Side chains at the interface of a minibinder and a prophage protein

A tyrosine, with its broad ring and polar tip, stood near one end of the helical part of the target site, among aliphatic and charged side chains and close to several strand threonines. The target was a prophage protein from Flavobacteriaceae, and its partner was a helical minibinder of 90 residues. All structures and outcomes here were predicted by computer, and none was tested experimentally.

Target sequence: MKKTTKNSNPLKIYCDIFGHNYEISKKVTSHVKEYTCKCCKRQLTTNGNGKLTELTPKYQEINAILEKIYARRMVRLQNKTLTSSIY

Starting binder sequence: SLLRRARRRFRREYRRLRREIKSLDQALVLSAMRFIMEVQFENIRIGWYGEARRDLRALKRFIRKHAKSKSIKRLHREMFNKLLEILAMQ

A model of the two together, with the target as the first chain:
């Protein structure tokens, strides 16, 4: 259960040298995604400028709200009318 | 219409704030507010008033928790009041 601390994570050091292998771990909205490195589990998300940044706890709270609102809208659009572009 | 004018004003103020805000943290808050507001403009336009009210309350809680910029808070309060007035006429 206990995991190594961030200071001593050898997989992170390996990925920093050889490159990270990111995959999408959550589609928050059409424009905001979360990414996780398959190797070291480093996480990123889309920031306010459209660039990738660390997925901090604050970003997680923001993304959760965005996800909830976006998901409800998508379900509603599927049940009533065809969806169109969103922001 | 009142809705279209409110939407245009929001977009103008958003573009101004986007240029002024230097904190990456607050730029994210502003971007989230923009996304949520644009959804509500559209919800109101197509008659989804219950969704708009629910999401506007969620946005208010989010802004209260995460916004530090006085300009973000002011813009949110203005738009929140305008959209609630429009919804009350429905």
């Amino acid at each position: 259960m206990k995991k190594t601390t961030k200071n001593s994570n050898p997989l992170k050091i390996y990925c920093d040298i050889f490159g990270h292998n990111y995959e999408i771990s959550k589609k928050v909205t059409s424009h905001v995604k979360e990414y996780t490195c398959k190797c070291c589990k480093r996480q990123l998300t889309t920031n306010g400028n459209g660039k990738l940044t660390e997925l901090t706890p604050k970003y997680q709270e923001i993304n959760a709200i965005l996800e909830k609102i976006y998901a409800r809208r998508m379900v509603r659009l599927q049940n009533k009318t065809l969806t169109s572009s969103i922001y | 219409s009142l809705l279209r004018r409110a939407r245009r004003r929001f977009r103008r103020e958003y573009r101004r704030l986007r240029r002024e805000i230097k904190s990456l943290d607050q730029a994210l808050v502003l971007s989230a507010m923009r996304f949520i507001m644009e959804v509500q403009f559209e919800n109101i336009r197509i008659g989804w008033y219950g969704e708009a009210r629910r999401d506007l309350r969620a946005l208010k809680r989010f802004i209260r928790k995460h916004a530090k910029s006085k300009s973000i808070k002011r813009l949110h309060r203005e738009m929140f009041n305008k959209l609630l007035e429009i919804l009350a006429m429905q």

The first mutant carried p.Glu42Leu in binder helix 2. The starting design, which served as the running best, had no reliable placement on the target, so its residues' contacts were unknown. When the substitution was tried, predicted binding dropped. The mutant could not be placed either, leaving the loss unexplained.

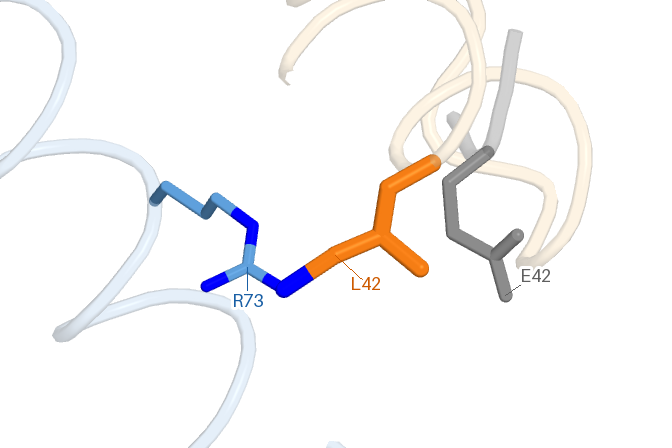
Binder p.Glu42Leu is shown with target Arg73, the old side chain in gray, the new one in orange and the target residue in blue. In every panel, a dashed line is a polar contact in that particular model; the description keeps to bonds found in a majority of the models.

The second mutant paired p.Arg34Gly with p.Glu42Leu, both in helix 2. Introducing them lowered the predicted affinity. No dependable contacts emerged. Glycine can loosen a helix, but the leucine had already been unfavorable alone.

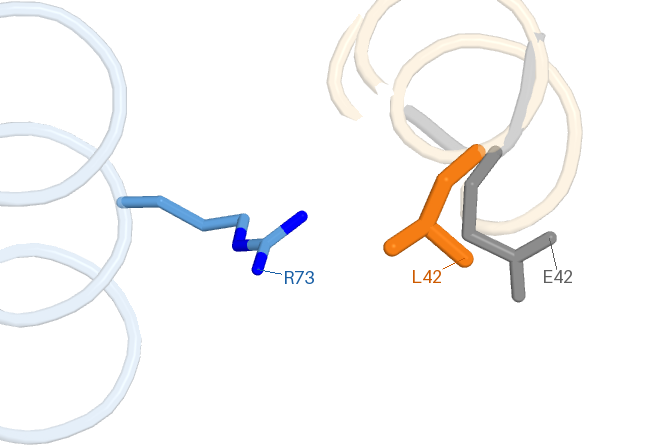
Binder p.Glu42Leu is shown with target Arg73, with the old binder laid onto the new pose.

Next came p.Leu28Lys and p.Ile36Pro, also in helix 2. This mutant seemed, by prediction, to bind less strongly than the running best. Its placement remained uncertain. Proline may have disrupted the helix, but its effect could not be separated from that of the new charge.

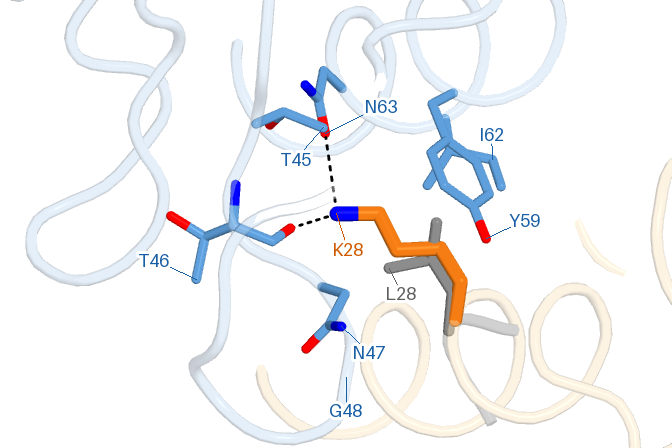
Binder p.Leu28Lys is shown with target residues including Thr45, Asn47, Tyr59 and Ile62.

In helix 3, p.Ala52Val and p.His66Tyr enlarged two side chains. In this model, they appeared to leave the binder no better or worse at binding. Binder Tyr66 lay against target Lys58 and Glu61 and hydrogen-bonded to the latter, while Val52 found no lasting partner. Neither substitution was kept.

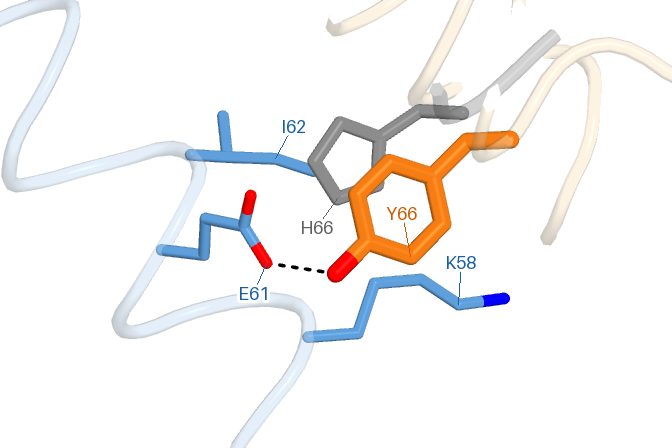
Binder p.His66Tyr is shown with target Lys58, Glu61 and Ile62.

The pair p.Gln26Trp and p.Lys65Tyr put aromatic rings on helices 2 and 3. The mutant was expected to bind about as well as the running best. It found no settled position and was set aside.

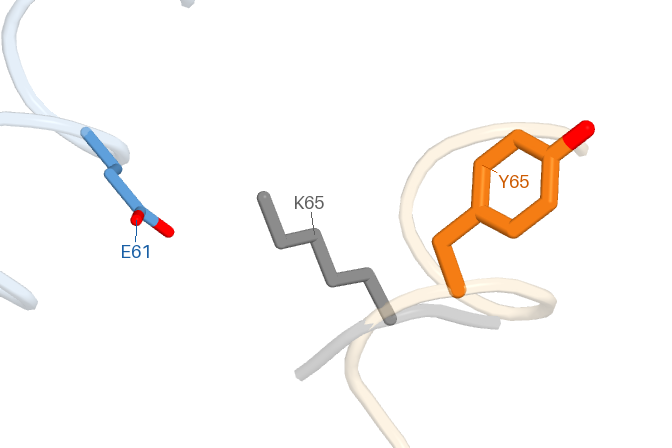
Binder p.Lys65Tyr is shown with target Glu61.

The substitution p.Glu38Lys reversed a charge on helix 2. So altered, the binder was predicted to bind as before. Its placement stayed unresolved, and glutamate was retained.

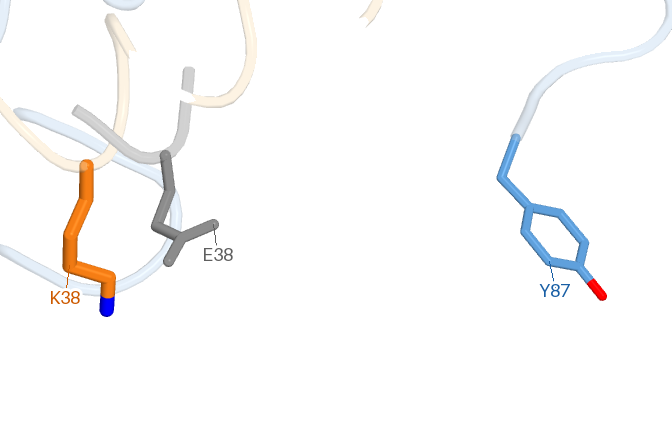
Binder p.Glu38Lys is shown with target Tyr87.

In helix 1, p.Arg7Lys exchanged one positive side chain for another. When it was tried, modelled binding held steady. There was still no clear interface, and the starting design remained the running best.

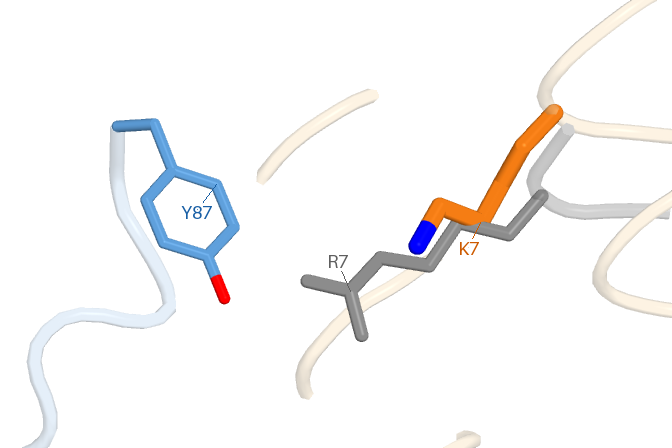
Binder p.Arg7Lys is shown with target Tyr87.

With p.Leu28Phe, a branched side chain on helix 2 became an aromatic one. Introducing it greatly raised the predicted affinity. The binder now took a definite position, with Phe28 against target Thr45, Asn47, Tyr59 and Ile62. The flat ring probably filled the space between the target's strand and helix better than leucine had. This mutant became the running best.

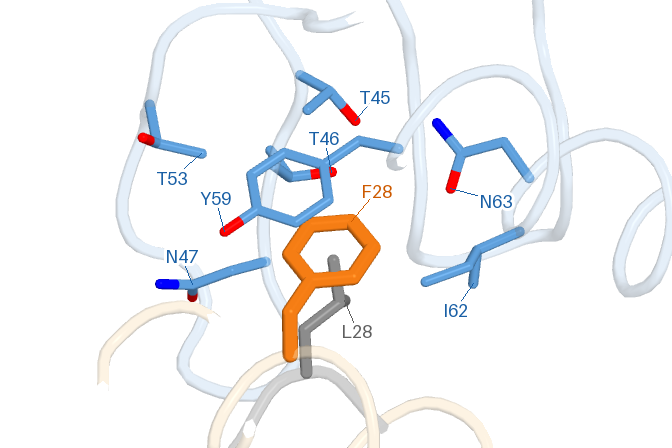
Binder p.Leu28Phe is shown with target residues including Thr45, Asn47, Tyr59 and Ile62.

Two turns along the helix, p.Phe35Leu replaced a ring that touched target Thr29, Leu66 and Tyr70. The mutant seemed, in the model, to bind far less strongly than the running best. It lost its defined placement, suggesting that the smaller leucine could not span the gap between the target's loop and helix. Phe35 stayed.

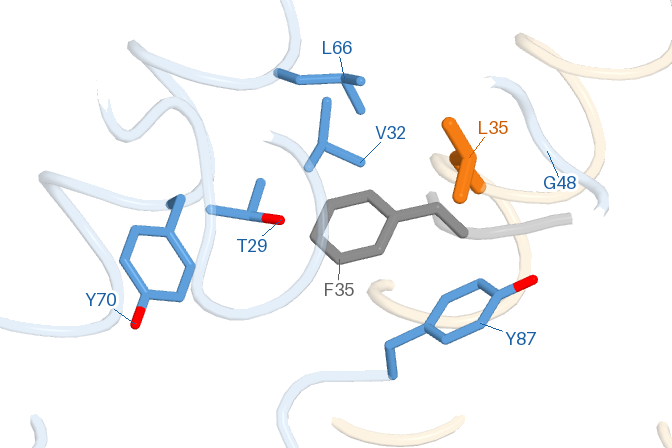
Binder p.Phe35Leu is shown with target residues including Thr29, Leu66 and Tyr70.

In helix 1, p.Arg18Gln changed a residue that rested on target Asn49. In this model, it appeared to leave binding no better or worse. Gln18 only grazed Asn49, which gained a hydrogen bond from binder Tyr14, and binder Ser31 lost contact with target Gly48. The arginine's contact was probably dispensable, though the substitution was not carried forward.

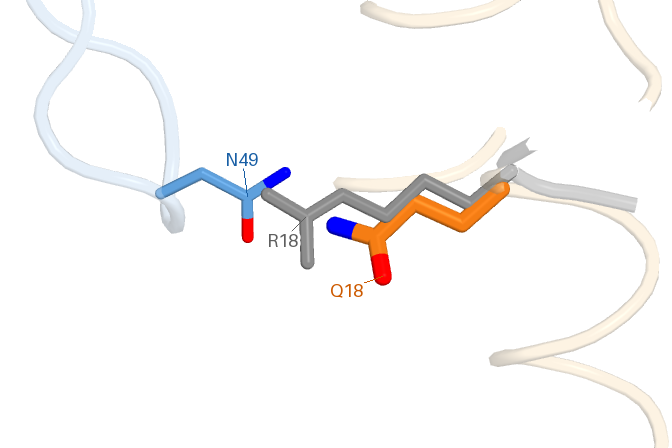
Binder p.Arg18Gln is shown with target Asn49.

The next mutant combined p.Arg18Gln with p.Ala32Leu, at a helix 2 alanine that sat against target Leu66. It was expected to bind far less avidly than the running best and was dropped. No reliable arrangement remained. Since the glutamine alone had been neutral, leucine was the likely cause, perhaps by crowding a closely packed spot.

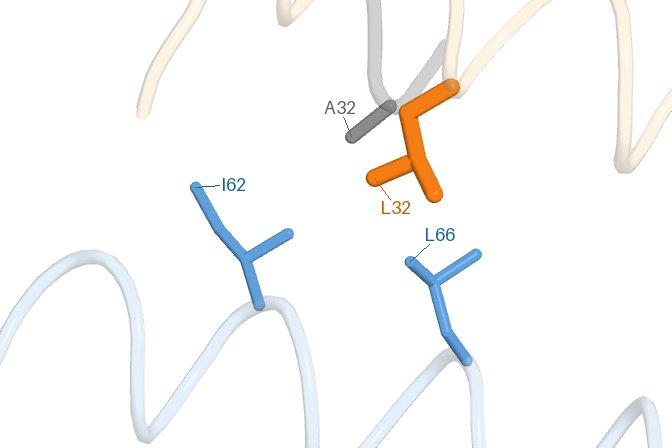
Binder p.Ala32Leu is shown with target Ile62 and Leu66.

The substitutions p.Glu42Met and p.Asn43Asp altered helix 2 neighbors that both met target Arg73, the glutamate by packing and the asparagine by a hydrogen bond. So altered, the binder was predicted to bind far less readily, and neither was kept. Met42 still lay against Arg73, but Asp43 scarcely reached it despite its opposite charge. Binder Lys65 gained contact with target Glu61, while binder Ser31 lost a hydrogen bond to the backbone of target Gly48 and binder Asp55 left target Ile69. Losing the bond to Arg73 may have mattered, but neither substitution was tested alone.

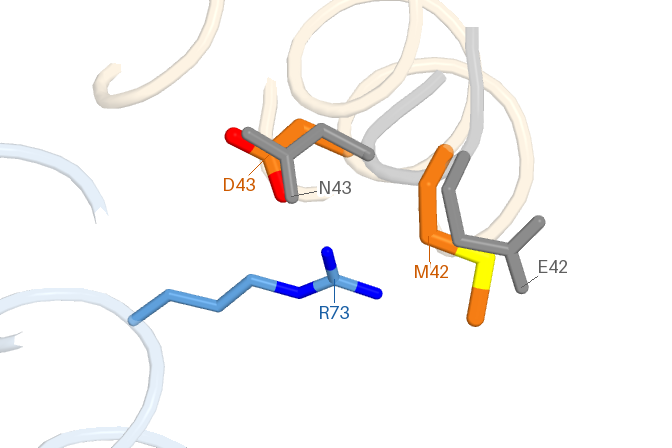
Binder p.Glu42Met and p.Asn43Asp are shown with target Arg73.

Then p.Phe28Trp and p.Glu42Tyr replaced the ring beside target Tyr59 and Ile62 and the glutamate beside target Arg73. When the pair was tried, computed binding dropped sharply, and the running best stood. The binder could no longer be placed with confidence. Tryptophan may have been too bulky, position 42 may have needed its acid, or both.

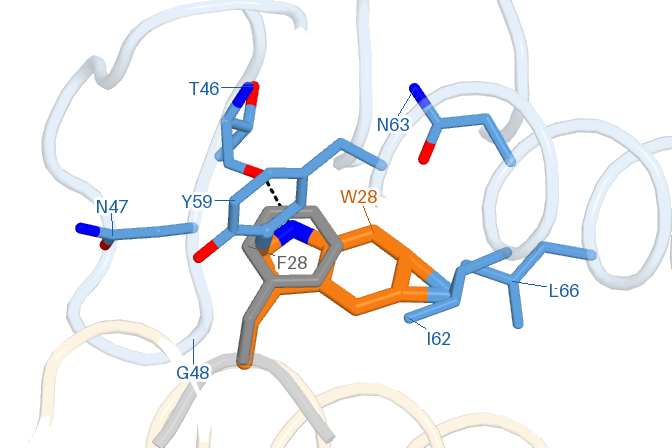
Binder p.Phe28Trp is shown with target residues including Asn47, Tyr59, Ile62 and Leu66.

Two acids on helix 2 were changed by p.Asp25Ala and p.Glu42Arg. The first had formed a salt bridge with target Lys58, and the second had touched target Arg73. Introducing both greatly lowered the predicted affinity, and they were discarded. The interface became undefined. A lost salt bridge and repulsion between arginines were both plausible causes.

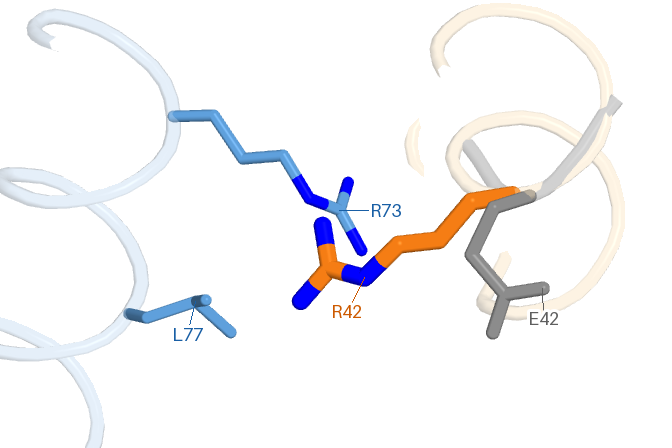
Binder p.Glu42Arg is shown with target Arg73 and Leu77, with the mutant laid onto the earlier design's pose.

Also in helix 2, p.Leu24Glu came with p.Phe28Tyr. The leucine had only brushed target Thr53 and Tyr59, while the ring lay against target Thr45, Asn47, Tyr59 and Ile62. This mutant seemed, by prediction, to bind more strongly than the running best and took its place. Glu24 hydrogen-bonded to target Thr53. Tyr28 kept the ring's contacts, reached Thr53 too, and hydrogen-bonded to target Thr45 and Asn63. Binder Tyr14 and Phe35 gained contacts with target Asn49 and Ile69, respectively, while binder Ser31 and Asp55 lost theirs with Gly48 and Ile69. The added hydrogen bonds probably suited this polar patch, though neither substitution could take sole credit.

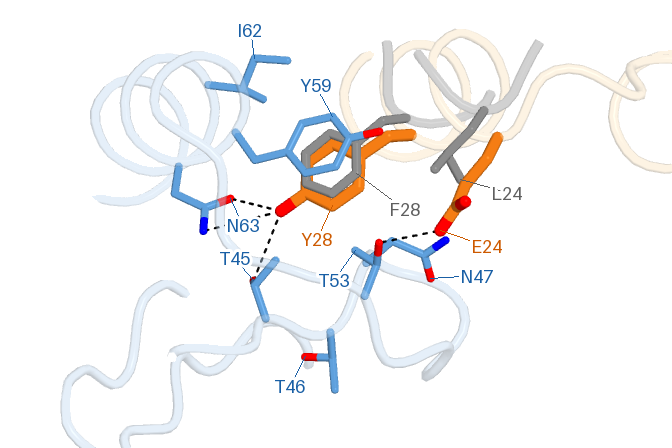
Binder p.Phe28Tyr and p.Leu24Glu are shown with target residues including Thr45, Thr53, Tyr59 and Asn63.

Another mutant joined p.Tyr28Phe, at the residue bonded to target Thr45 and Asn63, with p.Phe62Met, at a helix 3 residue that touched the target's Ile62. In this model, the pair appeared to leave the binder better at binding, and both were kept. Phe28 gave up the hydrogen bonds and the Thr53 contact, while Met62 reached target Ile65 as well as Ile62. Binder Asp55 regained target Ile69, and binder His66 hydrogen-bonded to target Glu61. Binder Tyr14 and Arg18 left target Asn49, and Phe35 left Ile69. Flexible methionine may have fitted the two isoleucines better than a rigid ring, but its effect was not isolated.

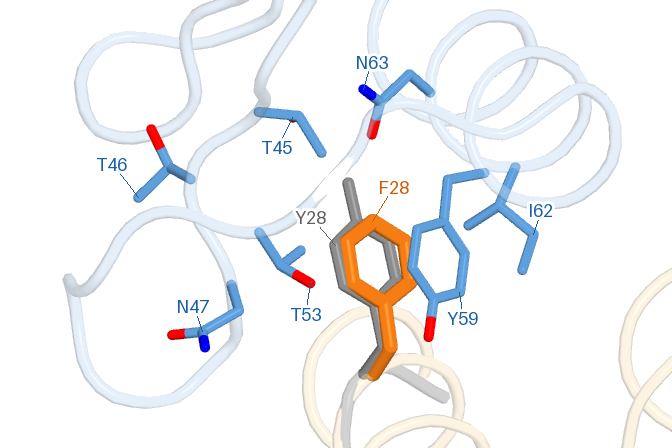
Binder p.Tyr28Phe is shown with target residues including Thr45, Asn47, Tyr59 and Asn63.

That mutant was the best overall. It differed from the start by p.Leu24Glu, p.Leu28Phe and p.Phe62Met, and was predicted to bind far better, through a confidently modelled interface.

Final binder sequence: SLLRRARRRFRREYRRLRREIKSEDQAFVLSAMRFIMEVQFENIRIGWYGEARRDLRALKRMIRKHAKSKSIKRLHREMFNKLLEILAMQ

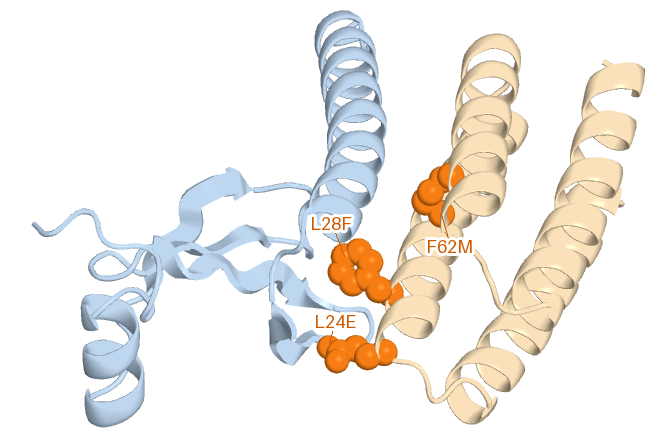
The whole final complex is shown with the target in pale blue, the binder in pale orange and the side chains that differ from the start as orange spheres.

The predictions favored a hydrophobic face on binder helix 2. It held phenylalanine or tyrosine at 28 beside target Tyr59, a small alanine at 32 against target Leu66, and phenylalanine at 35 reaching target Tyr70. In the best design, binder Ile36, Val39 and Met62 extended that surface along the target helix, and Trp48 met target Arg76 and Leu77.

Around this core, the favored design supplied polar partners: Glu24 for target Thr53, Asp25 for target Lys58, Glu42 and Asn43 for target Arg73, Glu51 for target Arg76, and Lys65 and His66 for target Glu61. The predictions argued against leucine at binder positions 28, 32 or 35, and every mutant that replaced Glu42 fared worse. Lysine or tryptophan at 28, proline at 36, alanine at 25 and aspartate at 43 also looked best avoided, although each was seen only alongside another substitution.